Substitutions in a minibinder against a YdeI/OmpD-associated family protein

Target sequence: MKAYIHEAIEVEKAGLKVDVNKNIELNIPEELQKKFDEIPALKTAFEALTPGRQRAYTLYFSQAKQSKTRESRVEKYVQKILDGKGLKD

Starting binder sequence: NEEDERIERRIRIIIREFIDDLQYILEFVDDNPDQFGDENDIIIIILVILQIYREYLRKIRRVAPNNPRARRYMRMLRIIMLILVRRHFRRRRQ

Modelled complex:
């Protein structure tokens, strides 16, 4: 367990820092980005969530290997995000 | 002085939020064991935790850009992260 944390820290130091930061901004699944374009208030509400809440959503959406499933997951949670709530709230 | 007290109150709120956010992500991992069980998934989760940690470091730097005590608070964030992650993955390895 300690080795995984140490390895991740070394990866950050070795230069994935920029890629990780870009990936945070660019790792929004295309299905969620499409919904942001359709509903600009959704993007504002999502960006107002804490970083942990944002990451829980993007991990949940991205776990689905098929775009149709990712679209369905995004649609299911549109209203909850608009209400300022994370997945488990 | 009053300004320093306001900054420290804002930092304490940021630290509490960080703890809550880390616990939130770790609970999400616990709730989805089939999705986060192998070694590559664990590395991805650790990278996500480090991303969150860096976002909270930025939050502290923004509210305390010239505060000489800011480095202490940033060290606290790192220590909190290490404690929570180590405790979580020790239990999970069982």
């Amino acid at each position: 367990m300690k080795a995984y944390i140490h390895e991740a820290i070394e990866v950050e130091k070795a230069g994935l820092k920029v890629d990780v930061n870009k990936n945070i901004e660019l790792n929004i699944p295309e299905e969620l980005q499409k919904k942001f374009d359709e509903i600009p208030a959704l993007k504002t509400a999502f960006e107002a969530l804490t970083p942990g809440r944002q990451r829980a959503y993007t991990l949940y959406f991205s776990q689905a290997k098929q775009s149709k499933t990712r679209e369905s997951r995004v649609e299911k949670y549109v209203q909850k995000i608009l209400d300022g709530k994370g997945l488990k709230d | 002085n009053e300004e320093d007290e306001r900054i420290e109150r804002r930092i304490r709120i940021i630290i509490r939020e960080f703890i809550d956010d880390l616990q939130y992500i770790l609970e999400f991992v616990d709730d989805n064991p089939d999705q986060f069980g192998d070694e590559n998934d664990i590395i991805i989760i650790i990278l996500v935790i480090l991303q969150i940690y860096r976002e909270y470091l930025r939050k502290i730097r923004r509210v305390a850009p010239n505060n000489p005590r800011a480095r202490r608070y940033m060290r606290m964030l790192r220590i909190i992260m290490l404690i929570l992650v180590r405790r979580h993955f020790r239990r999970r390895r069982q």

All structures and binding outcomes here were computed, and none was measured in an experiment.

The variant carrying N1S, Y24E and E55D, modelled with the target, appeared to be a stronger binder and became the working design. Binder E24 gave up the tyrosine's hydrogen bonds to the backbone of target L87 and K88 but formed a salt bridge with R53. The shorter D55 paired with target R55, while S1 made no steady contact. The pose shifted, and binder D20 and D21 lost their bridges to R53. The new charge pairs may explain the gain, though no substitution was isolated.

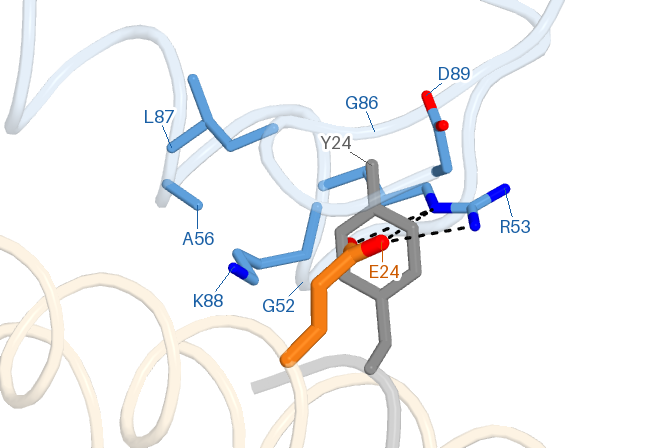
Y24E near target R53, G86 and K88, with the old side chain gray, the new one orange and target residues blue. The close-ups each come from a single predicted structure, whose polar contacts are dashed; the text goes by what most predictions agree on, which may be fewer bonds.

With Q35D, predicted binding went up, and the substitution was kept. This binder loop position retained its backbone hydrogen bond to target Q63 and added a salt bridge to R73, while neighbouring binder F36 gained contact with target Y60. Giving the arginine a negative partner probably accounted for the improvement.

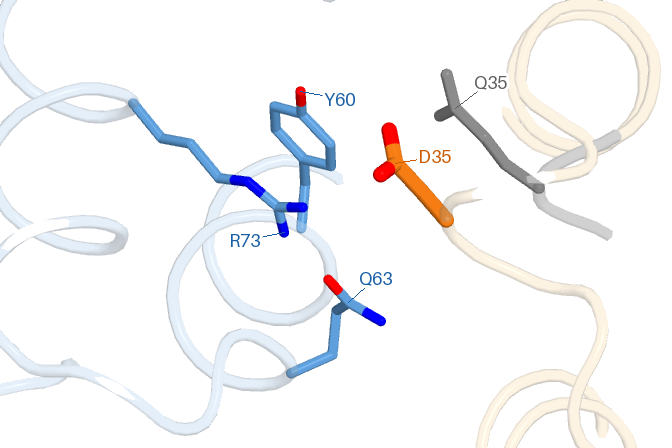
Q35D with target Y60, Q63 and R73.

Introducing R10I, I44Q and I79A left predicted affinity about the same, so the working design stood. Binder position 10 had no steady contact, and position 44 only grazed the target. Alanine at 79, in the third helix, lost the isoleucine's packing against target I5 and A8, which was apparently dispensable.

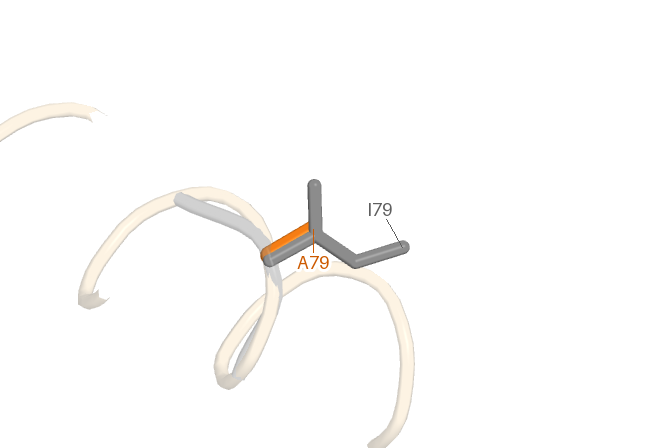
I79A, with the old binder overlaid on the new pose and no target residue close enough to draw.

Following R10I alone, the complex showed essentially unchanged predicted binding, and the substitution was dropped. Neither side chain engaged the target from this spot on the first helix.

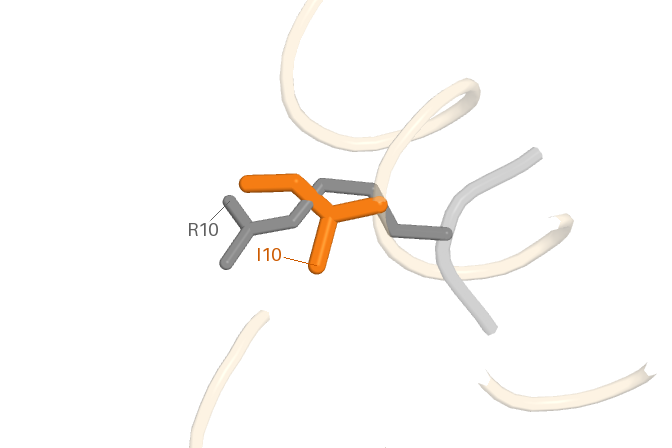
R10I, with no target residue close enough to draw.

E24Q, I25L and F36W together held predicted binding level and were not adopted. Binder Q24 lost the bridge to target R53 but hydrogen-bonded to D89 and the K88 backbone, and binder D21 paired with R53 in a shifted pose. Binder L25 lost contact with target L59, while W36 added contact with Q63. These gains and losses may have cancelled.

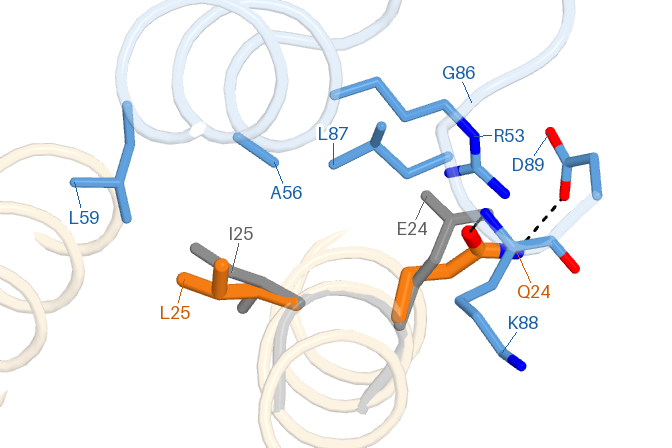
E24Q and I25L near target R53, A56, K88 and D89, with the old binder overlaid on the new pose.

The M76R variant seemed no different as a binder in the model and was set aside. The methionine, on the binder's third helix, had rested against target M1, whereas arginine found no steady partner. That contact with the chain's end probably contributed little.

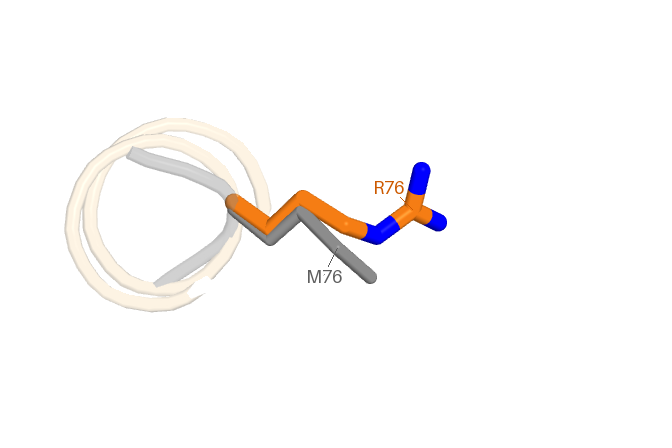
M76R, with the old binder overlaid on the new pose and no target residue near enough to show.

With I83Q, predicted binding stayed put, as did the working design. The polar glutamine lost the isoleucine's packing on target Y4, suggesting another expendable hydrophobic contact on the third helix.

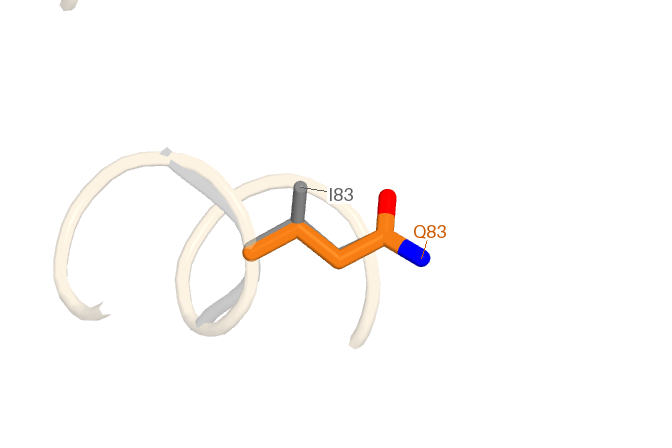
I83Q, with the old binder overlaid on the new pose and no target residue within drawing range.

Introducing L50V made no real difference to predicted affinity, and leucine was retained. This position on the binder's second helix traded contact with target V18 for V20, plausibly one hydrophobic contact for an equivalent one.

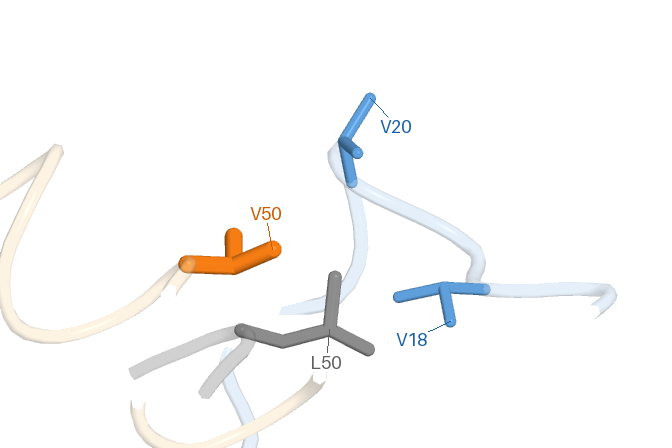
L50V with target V18 and V20.

Following E24M, D55E, R78Q and R90K, the complex showed greatly impaired predicted binding, and the variant was discarded. The pose shifted, and binder M24 still lay against target R53 and K88 but had no charge to pair with them. Binder E55 kept the bridge to target R55, Q78 lost the bridge to E12, and K90 lost a marginal contact with E7. Removing two charge pairs at once may have been costly, but the blame could not be divided.

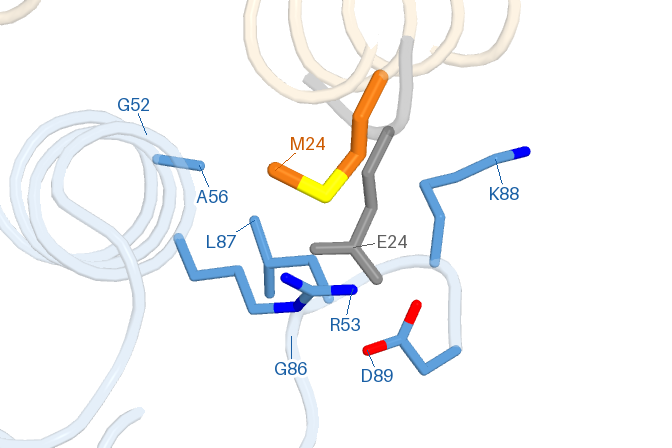
E24M with target R53, G86, K88 and D89.

E27K, D31W, V48Y and M76L sent predicted binding far below that of the working design and were rejected. The model could not place this binder reliably, so only the old contacts offered clues. Binder E27 and D31 had flanked target K88, and the substitutions would replace that acidic setting with a like charge and a bulky ring. Tyrosine may also have been too large where binder V48 had fitted against target L26, R55 and L59.

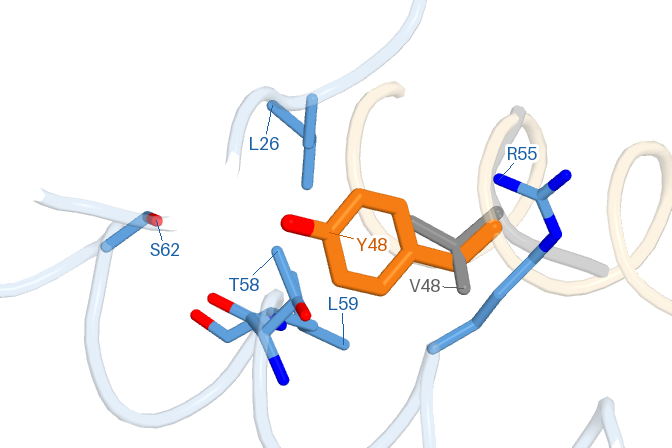
V48Y near target L26, R55 and L59, with the variant overlaid on the earlier design's pose.

The variant with I79A, I83R, R86Q and R87E was modelled as binding about equally well and was not kept. None of these third-helix positions now made steady contact, giving up target Y4, I5, A8 and V11. The pose moved, and binder R78 also lost its bridge to target E12. This face of the binder seemed to matter little.

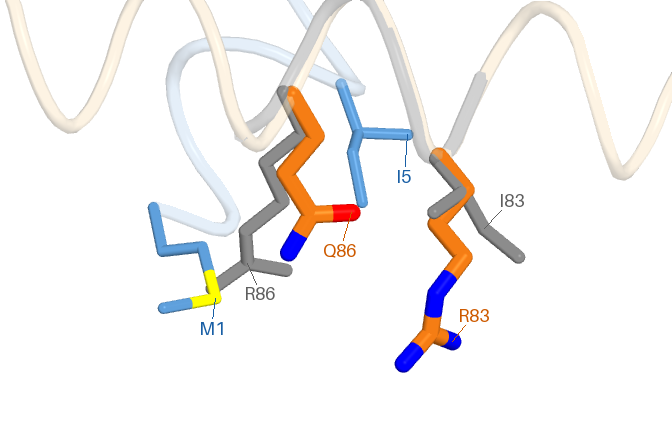
R86Q and I83R near target M1 and I5, with the old binder overlaid on the new pose.

With I25L, R61H, I83R and R86N, predicted binding rose, and all four entered the working design. Binder L25 kept target A56 but lost L59, H61 and R83 had no steady partners, and N86 lay against target Y4, where the arginine had touched V11. Binder R78 again lost its bridge to target E12. These contacts did not explain the gain, and no single substitution could be credited.

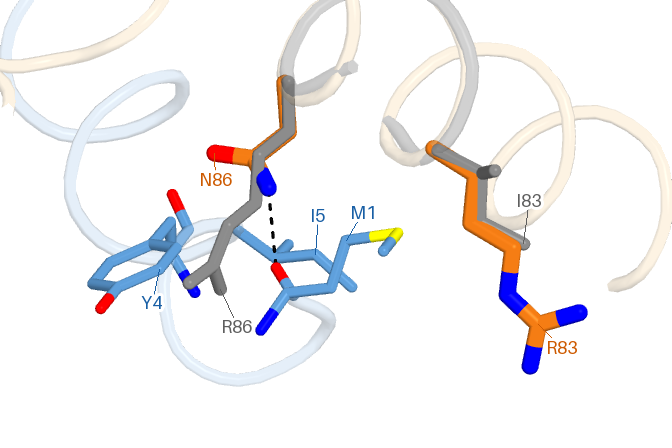
R86N and I83R near target M1, Y4 and I5, with the old binder overlaid on the new pose.

Introducing R10I into this working design left predicted affinity roughly unchanged, and it was not retained. Position 10 still made no steady contact. The pose shifted and binder N86 left target Y4, at no apparent cost.

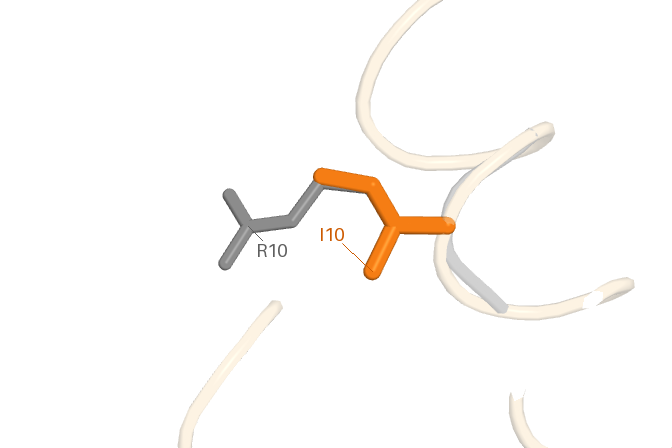
R10I, with the old binder overlaid on the new pose and no target residue close enough to draw.

Following R16Q, I46L, I79A and N86Q, the complex showed similar predicted binding, so the working design stayed. Binder positions 16 and 79 had no steady contacts before or after. In a shifted pose, binder L46 lost a faint touch on target V11 and Q86 lost Y4, both presumably minor contacts.

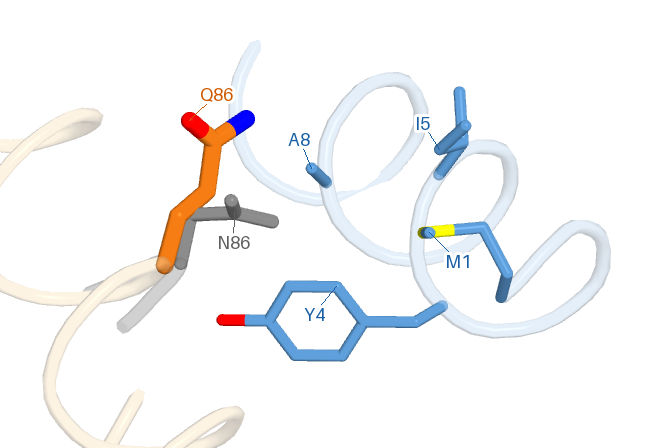
N86Q with target M1, Y4, I5 and A8.

D21Q, I46F, Y56T and R91N lowered predicted binding sharply and were dropped. No dependable pose emerged. Binder D21 had hydrogen-bonded to target T50 and the G52 backbone at the start of a helix, a site that generally suits a short, negative side chain. Binder Y56 had covered target P51, which threonine might not reach. Either loss could have mattered, as could added bulk at 46, while binder R91 had had no steady partner.

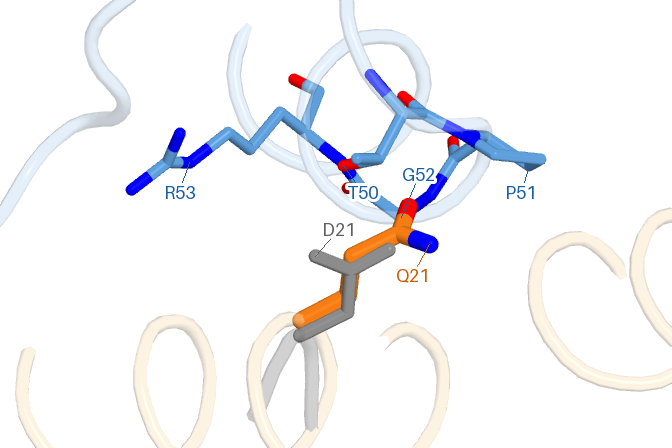
D21Q near target T50, P51, G52 and R53, with the variant overlaid on the earlier design's pose.

The K59M variant appeared neither stronger nor weaker in the model and was set aside. Methionine packed against target P51, which the lysine had only brushed, and binder Q51 gained a hydrogen bond to target R55. However, the shifted pose lost contacts with target T50, L26 and Y4, perhaps offsetting those gains.

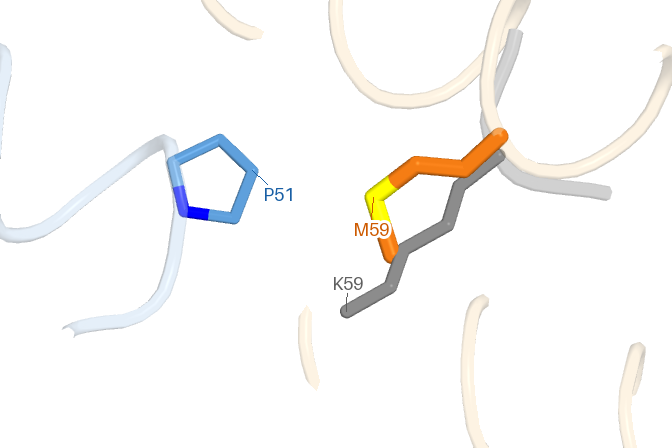
K59M with target P51.

With E17L, D55K and L82F, predicted binding fell steeply, and the variant was rejected. The model found no trustworthy arrangement of the complex. Binder D55 had paired with target R55, so lysine would turn attraction into repulsion. That was a plausible cause, but binder E17 had also contacted target T50, and phenylalanine may have crowded the place where L82 met target I5 and I9.

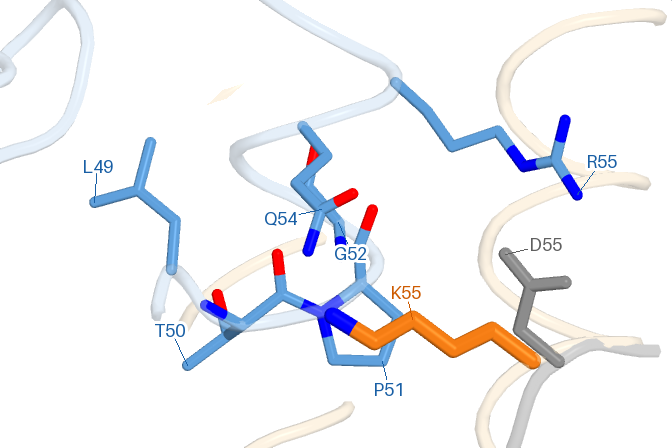
D55K near target P51, Q54 and R55, with the variant overlaid on the earlier design's pose.

The best design overall carried N1S, Y24E, I25L, Q35D, E55D, R61H, I83R and R86N. It was predicted to bind far better than the starting design, with a confidently modelled interface.

Final binder sequence: SEEDERIERRIRIIIREFIDDLQELLEFVDDNPDDFGDENDIIIIILVILQIYRDYLRKIHRVAPNNPRARRYMRMLRIIMLRLVNRHFRRRRQ

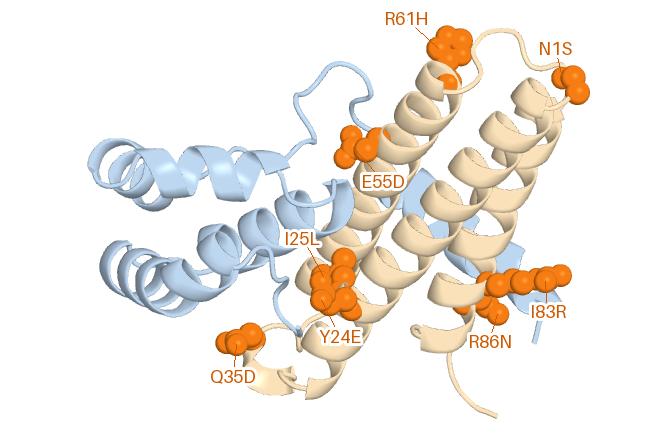
The final complex, with the target pale blue, the binder pale orange and side chains that differ from the start as orange spheres.

The predictions favor a binder that meets this target's basic residues with acidic ones: binder E24 at target R53, D31 at K88, D35 at R73 and D55 at R55. The evidence is clearest for D35, which was tested alone, and position 24 also tolerated glutamine alongside other substitutions. Binder D21 supplies hydrogen bonds at target T50 and G52. Between these polar anchors, the favored design sets hydrophobic L25, F28, F36, V48 and I52 against the target helix bearing R55, A56, L59 and Y60, with binder Y56 on target P51.

Binder position 10 and third-helix positions 76, 79 and 83 appear permissive. The predictions argue against positive charges facing target R55 or K88, methionine at binder position 24, a large ring at 48, and replacing D21 or Y56, although each of these warnings comes from a variant with several substitutions.